The target was the effector component of the toluene-4-monooxygenase system from Ectopseudomonas mendocina.

Target sequence: STLADQALHNNNVGPIIRAGDLVEPVIETAEIDNPGKEITVEDRRAYVRIAAEGELILTRKTLEEQLGRPFNMQELEINLASFAGQIQADEDQIRFYFDKTM

Starting antibody Fv, numbered sequentially along each chain: VH: QVQLQQSGPRLVRPSQTLSLTCAISGDSSSKNAQALSWIRQSPSRGLEWLGRTFSGFPGNNDYAVSVKSRITVNPDTSRNQFTLQLNSVTPEDTALYYCARGDNRIPSLPDDVFAYWGQGTLVTVSS VL: QSALTQPASVSGSPGQSITISCTGTSSDVGYDPLVNWYQQHPDKAPKVLLYEDSNRPSGVSSRFSGSKSGNTASLTISGLQAEDQADYHCSSLDSNALTVFGGGTKLTVL

This is the structural model for those sequences.
């Protein structure tokens, strides 16, 4: 990576998702729920890192639309292998973020 | 000033259950989900990740294949603690046991990167 | 039996540069995995040196650098100092996205 690429990794937050059927719907959801943000996708075959600068939101509504079925946010939580940043989650969304006051 | 403080017995007899507790202090962001892991170290096996739970996502546990049938890791968010239970121990479970977790305050640092470690507990399994 | 293979020991003299390798050698290690590095002094818990191949946390000396080529990650320590004498461990996620560690490398500073 270049020095400019290092800046992209300093504030990136988001899930690391175990490979499987949720990966593509989560990527599409990240793009829809975070308009105007660059969504980075790093596919390591066994897992996929999906990230955005500073904040990444995944809503249940959008995930249901991308999956074509009702969805419980706990199903996403079970498929997290890891994540970057802090998490704020409820039944309607999961939010990955970085709080600069820290 | 996050600190992980371990407690539990240092001697366990074969076939018994090894139980350890890890208490977390100095973290004012207790509402955030955190991956909470146990790792052990022995001369023959080096560092060995045993398993984890998420404090904010009860039921999301992963365990190493080698111990999956015998291990449970439980959060206790009301006490800002988490525990290890390893059933049916043998002398091969003798090791230095660590609890560990990531640092949610560092962006881009995945939560599976262990920024904080407990002091370690040397557990001997012997009759 | 680690899925990540490290040399058991390396040595160097003060002022030299040394490199410690970490190679994925098992089908249980994920393809092109990101590798983390930890330093462990005697009787102390490990301390993260690098994460995701080459990122250095605040407070870690720029003498420590990381790289990866193919299935082999490398930790390079430049300007070797006596306090660098320690054990060094690599880790990554395996093919099931579970954490695995390498066998560890003992660095001796002569």
């Amino acid at each position: 990576s270049t020095l400019a690429d290092q800046a992209l990794h300093n504030n990136n937050v988001g899930p690391i998702i175990r490979a499987g059927d949720l990966v593509e719907p989560v990527i599409e959801t990240a793009e829809i729920d975070n308009p105007g943000k660059e969504i980075t996708v790093e596919d390591r075959r066994a897992y996929v890192r999906i990230a955005a600068e500073g904040e990444l939101i995944l809503t249940r509504k959008t995930l249901e639309e991308q999956l074509g079925r009702p969805f419980n946010m706990q199903e996403l939580e079970i498929n997290l292998a890891s994540f970057a940043g802090q998490i704020q989650a409820d039944e309607d969304q999961i939010r990955f973020y970085f709080d600069k006051t820290m | 000033q996050v600190q992980l403080q371990q407690s539990g017995p240092r001697l366990v007899r074969p076939s018994q259950t090894l139980s350890l507790t890890c208490a977390i202090s100095g973290d004012s962001s207790s509402k955030n989900a955190q991956a909470l892991s146990w790792i052990r170290q022995s001369p023959s096996r080096g560092l060995e990740w045993l398993g984890r739970t998420f404090s904010g996502f009860p039921g999301n546990n992963d365990y190493a294949v080698s111990v999956k049938s015998r291990i449970t890791v439980n959060p206790d968010t009301s006490r800002n603690q988490f525990t290890l239970q390893l059933n049916s121990v043998t002398p091969e479970d003798t090791a230095l046991y660590y609890c560990a977790r990531g640092d949610n305050r560092i962006p881009s640092l995945p939560d599976d990167v262990f920024a904080y470690w407990g002091q370690g507990t040397l557990v001997t399994v012997s009759s | 039996q680690s899925a990540l293979t490290q040399p058991a020991s390396v040595s160097g003299s003060p002022g030299q540069s040394i490199t410690i390798s970490c190679t994925g050698t098992s089908s249980d290690v994920g393809y092109d995995p990101l590798v983390n590095w930890y330093q462990q002094h005697p009787d102390k818990a490990p301390k993260v040196l690098l994460y995701e191949d080459s990122n250095r946390p605040s407070g870690v000396s720029s003498r420590f650098s990381g790289s990866k080529s193919g299935n082999t990650a490398s930790l390079t320590i430049s300007g070797l100092q006596a306090e660098d004498q320690a054990d060094y461990h690599c880790s990554s996620l395996d093919s099931n996205a579970l954490t695995v560690f390498g066998g560890g490398t003992k660095l001796t500073v002569l």

All structures and binding effects described here were predicted, and none is an experimental finding.

Versus the starting sequence, the VH F54Y+F57P+P107S variant was predicted to be a far weaker binder. The original rings had rested against target F83 (VH F54), E77, I87 and A89 (VH F57), and N11 and F98 (VH P107). The variant could not be placed reliably, so lost packing was only a plausible explanation.

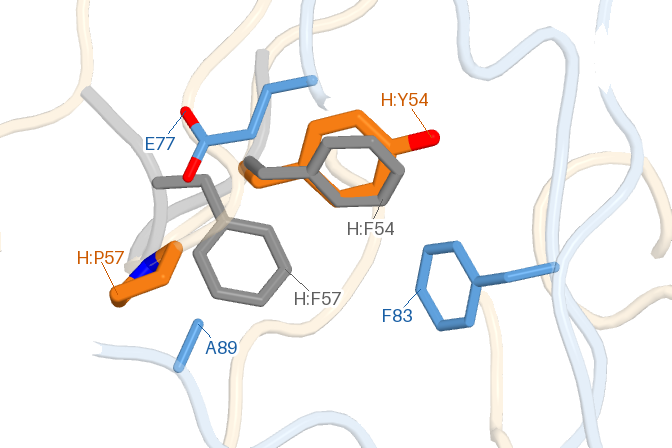
VH F57P+F54Y near target E77, F83 and A89, with the parent overlaid on the new pose; old side chains are gray, new ones orange and target residues blue. Throughout, dashed lines are the polar contacts of just the one model drawn; the text follows the consensus of the predictions, so the two can differ.

Modelled binding after VH F57K and VL D32Y+L34R moved sharply downward. No dependable structure emerged, but the swaps removed the acid paired with target R44 and replaced the leucine beside that arginine with a potentially repulsive positive charge.

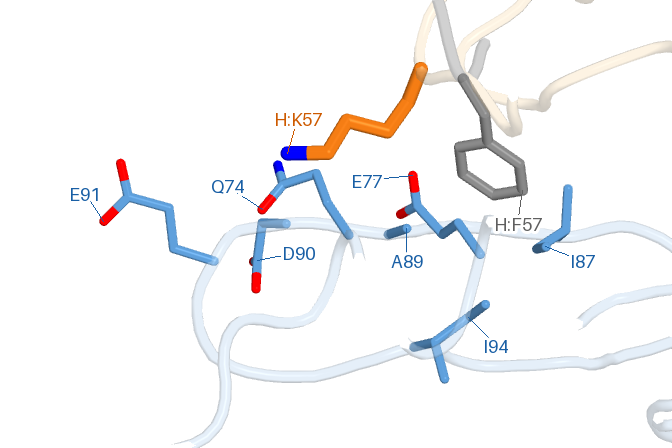
VH F57K with target E77, I87 and A89.

Given VH D111I and VL L34Q+L93V, the antibody was expected to bind worse. In an altered pose, VH 111 traded backbone hydrogen bonds with target S82 and F83 for packing against I16 and Y47. Both VL positions lost their hold on target Y47.

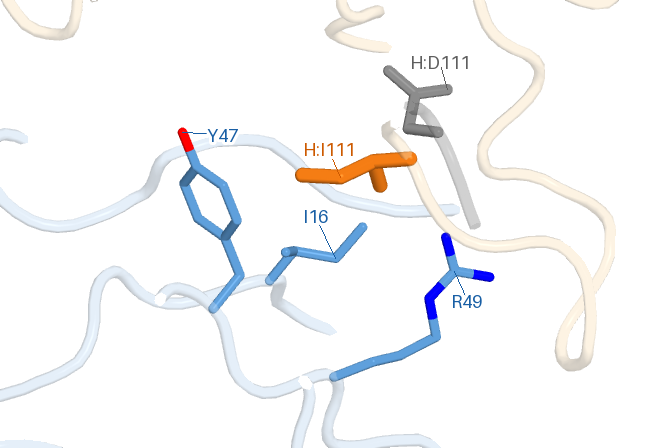
VH D111I near target I16, Y47 and R49, with the parent overlaid on the new pose.

When VH F57M+D112Y and VL G30I were introduced, predicted binding was essentially unchanged. Methionine kept contact with target E77 and I87, suggesting that a ring was dispensable there. Tyrosine gave up hydrogen bonds to target S82 but reached I16.

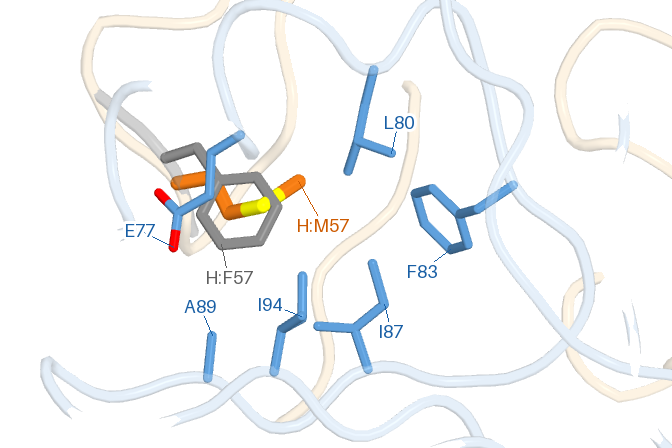
VH F57M among target E77, L80 and I87.

For VH R52M+F57H+N60Y+P107K, the prediction was greatly weakened binding. VH R52 and N60 had hydrogen-bonded to the target backbone at L80 and E77, respectively, while the other two supplied packing. The new complex was too uncertain to show which change mattered.

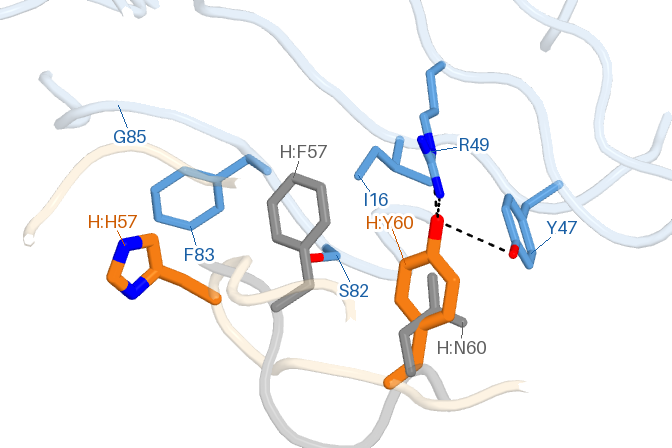
VH F57H+N60Y with target I16, Y47 and F83, the parent superimposed on the new pose.

Versus the parent sequence, the variant with VH F57N+N60Y+N104T and VL G30W was predicted to bind about equally well. VH N57 hydrogen-bonded through its backbone to target E77, VH Y60 lay against target E77 and I78, and VH T104 met target G85 and Q86. These contacts may have offset the missing phenylalanine.

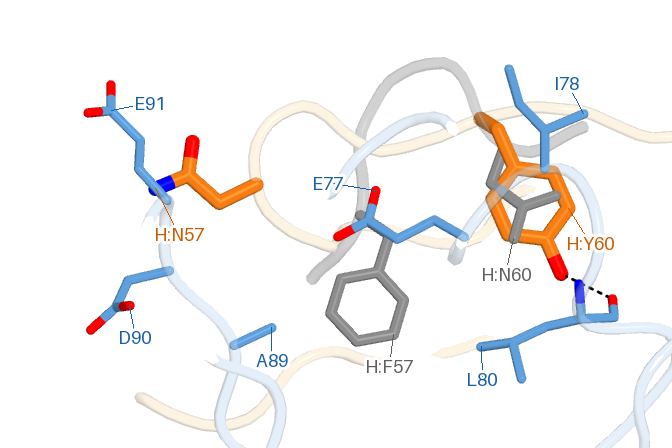
VH F57N+N60Y near target E77, I78 and D90, with the parent overlaid on the new pose.

Computed binding after VH Q34V+F57Y+P110L and VL S95F fell steeply. VH F57 and P110 had covered target I87 and I16, respectively, whereas the other two positions had made little contact. Disturbed packing was a possible cause, though no trustworthy structure confirmed it.

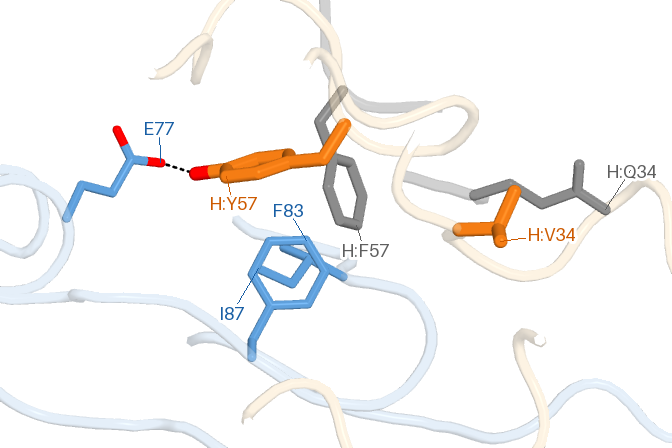
VH F57Y+Q34V with target E77, F83 and I87, the parent superimposed on the new pose.

Given VH L109M+D111S and VL P57L, the antibody was expected to bind better, and this became the parent sequence. Serine preserved the backbone hydrogen bonds to target S82 and F83 and added side-chain bonds to both. A small hydroxyl probably suited this strand better than a carboxylate did. The other new residues only grazed the target, although no swap was tested alone.

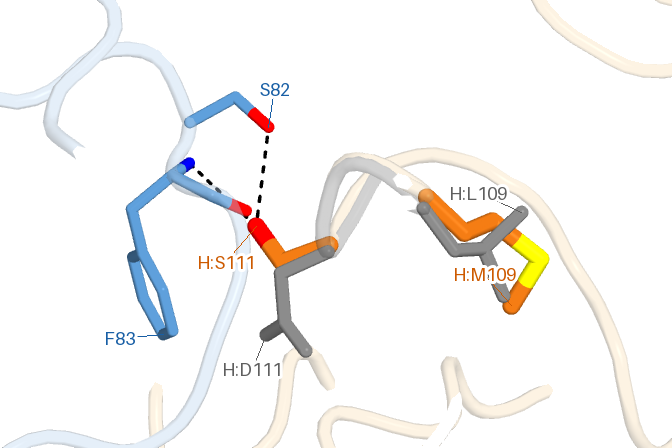
VH D111S+L109M beside target S82 and F83.

When VH F54V+N60H+P110F was introduced into this parent, predicted binding weakened. Valine scarcely reached target F83. The new phenylalanine spread across target I16, R49 and S82 to A84, but nearby VH S108 lost its backbone bonds to target N12 and R49. Wider packing may have come at the expense of the loop's fit.

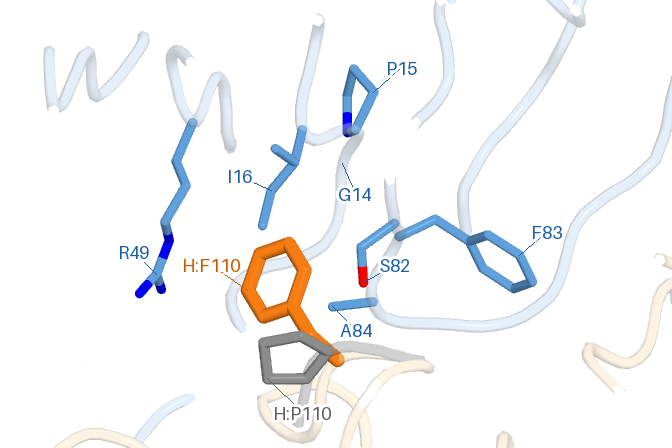
VH P110F among target I16, R49, S82 and F83.

For VH N32Y+S108W and VL N55I, the prediction was that binding probably weakened. Tyrosine forfeited a hydrogen bond to the backbone of target I87, and tryptophan exchanged backbone bonds with target N12 and R49 for packing. Bulk seemed a poor substitute for those bonds. VL 55 stayed clear of the target.

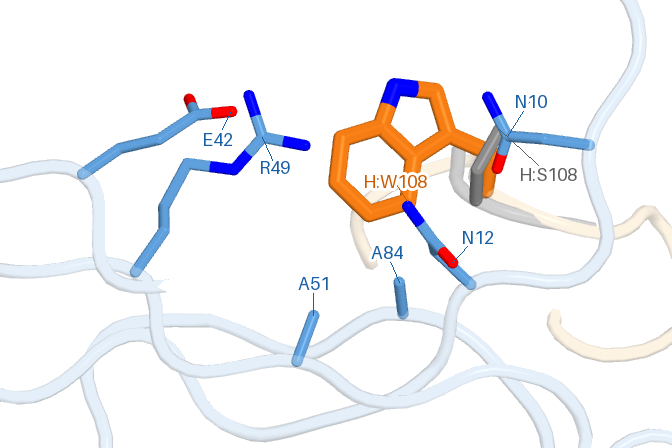
VH S108W with target N10, N12, R49 and A51.

Versus the parent sequence, the VH A33V+S108G+D112H variant was predicted to be the stronger binder, and it was carried forward. Valine settled against target F83 and I87, apparently filling hydrophobic space that alanine had left open. Glycine retained the backbone bonds to target N12 and R49, and histidine held target S82 as aspartate had. Their individual contributions were not separated.

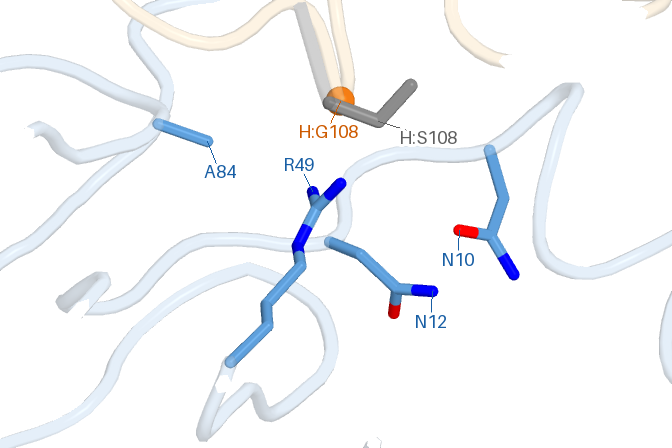
VH S108G near target N10, N12 and R49.

Modelled binding after VH P107I+M109W and VL D32Q moved downward from the new parent. Glutamine kept a backbone bond to target R44 but could not form the salt bridge, a plausible cost. Isoleucine still met target F98 and tryptophan made little contact, while VH G108, between them, lost its bond to target R49.

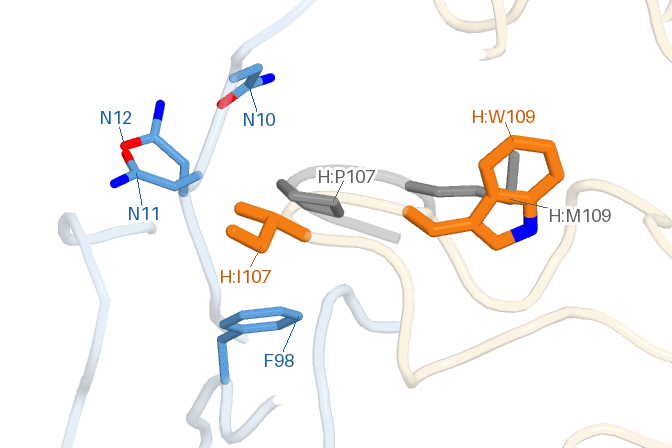
VH P107I+M109W with target N10, N11, N12 and F98.

Given VH V33R+H112Q and VL S54I, the antibody was expected to bind far worse. Arginine lost contact with target F83 and put a charge beside I87, probably a poor match for that nonpolar patch. Glutamine kept only a side-chain bond to target S82. New packing by VL I54 against target L3, A4 and A7 did not compensate.

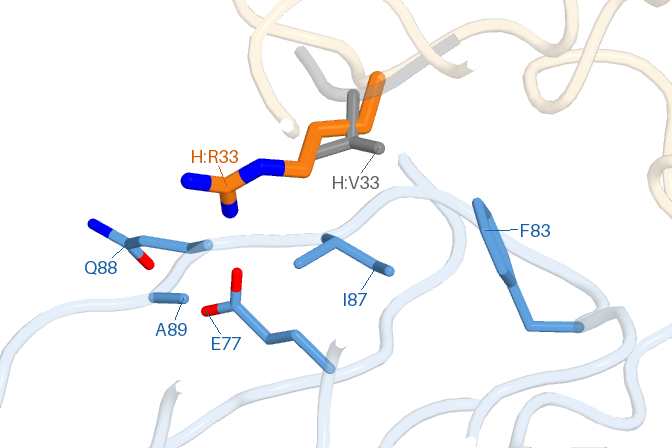
VH V33R near target E77, F83 and I87.

When VH D103S+R105D+M109L and VL Y31D were introduced, predicted binding stayed about level, and the parent was retained. VL D31 formed a salt bridge with target R45, but VH 105 let go of target M102, and VH N32 and G108 lost hydrogen bonds. Gains and losses may have cancelled.

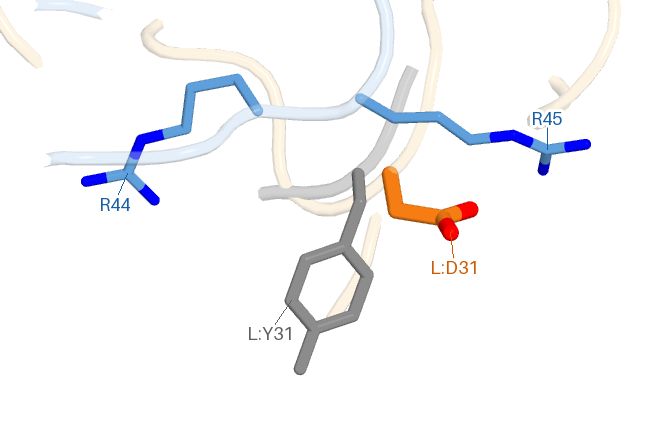
VL Y31D beside target R44 and R45.

For VH S29L+G56L and VL Y31E+P33Q, the prediction was slightly improved binding, and the swaps were kept. Glutamine offered the backbone of target R44 a hydrogen bond that proline could not, possibly explaining the gain, while VL D32 shifted its salt bridge from target R44 to R45. Neither the glutamate nor the leucines made lasting contact.

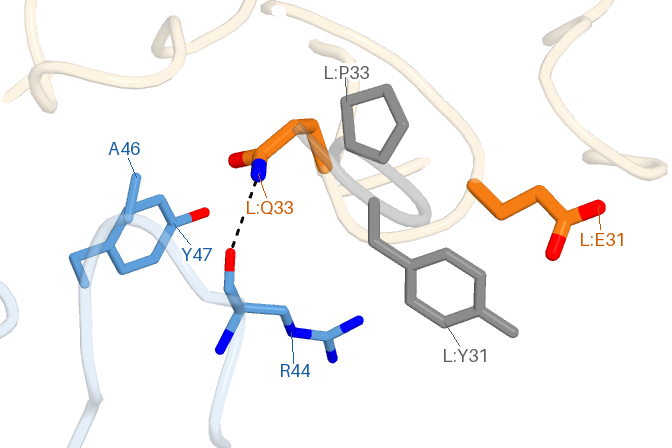
VL Y31E+P33Q near target R44, A46 and Y47, with the parent overlaid on the new pose.

This variant was the best overall and was predicted to bind far better than the starting antibody. It carried VH S29L+A33V+G56L+S108G+L109M+D111S+D112H and VL Y31E+P33Q+P57L.

Final sequence: VH: QVQLQQSGPRLVRPSQTLSLTCAISGDSLSKNVQALSWIRQSPSRGLEWLGRTFSLFPGNNDYAVSVKSRITVNPDTSRNQFTLQLNSVTPEDTALYYCARGDNRIPGMPSHVFAYWGQGTLVTVSS VL: QSALTQPASVSGSPGQSITISCTGTSSDVGEDQLVNWYQQHPDKAPKVLLYEDSNRLSGVSSRFSGSKSGNTASLTISGLQAEDQADYHCSSLDSNALTVFGGGTKLTVL

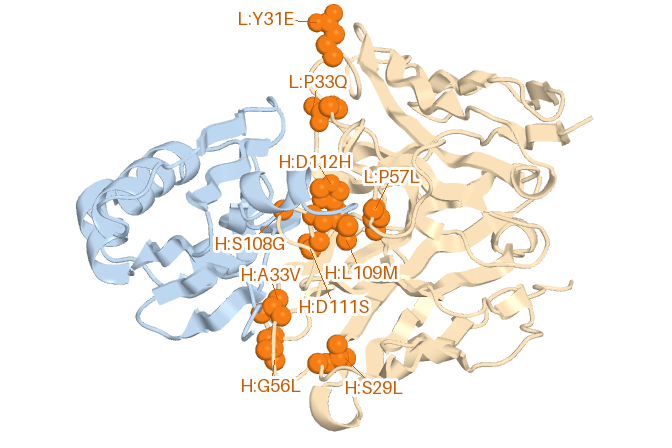
The final complex, with the target pale blue, the binder pale orange and side chains that differ from the start as orange spheres.

The predictions favored a VH CDR3 loop that could hydrogen-bond closely with the target's strands. That meant a small residue at VH 108 near target R49, proline at VH 110 against target I16, serine at VH 111 along target S82 and F83, and histidine at VH 112 on target S82. Nonpolar side chains at VH 33, 54 and 57 covered the patch formed by target L80, F83 and I87, although methionine and even asparagine were tolerated at VH 57 alongside other swaps. VH N32 and N60 bonded to the nearby target backbone, and VL L93 and A97 rested against target Y47. Acids answered the target's arginines: VH D62 for R18, VL E52 for R49, and VL D32 for R44 or R45, with VL Q33 bonding alongside.

Because swaps always came in groups, the warnings were inferences too. The predictions disfavored variants with bulky hydrophobic residues at VH 108, 110 or 111, a positive charge at VH 33, or replacements for VH F54, VH P107, VL D32 or VL L34. On the whole, they favored compact side chains that preserved backbone hydrogen bonds over large ones that merely touched more of the target.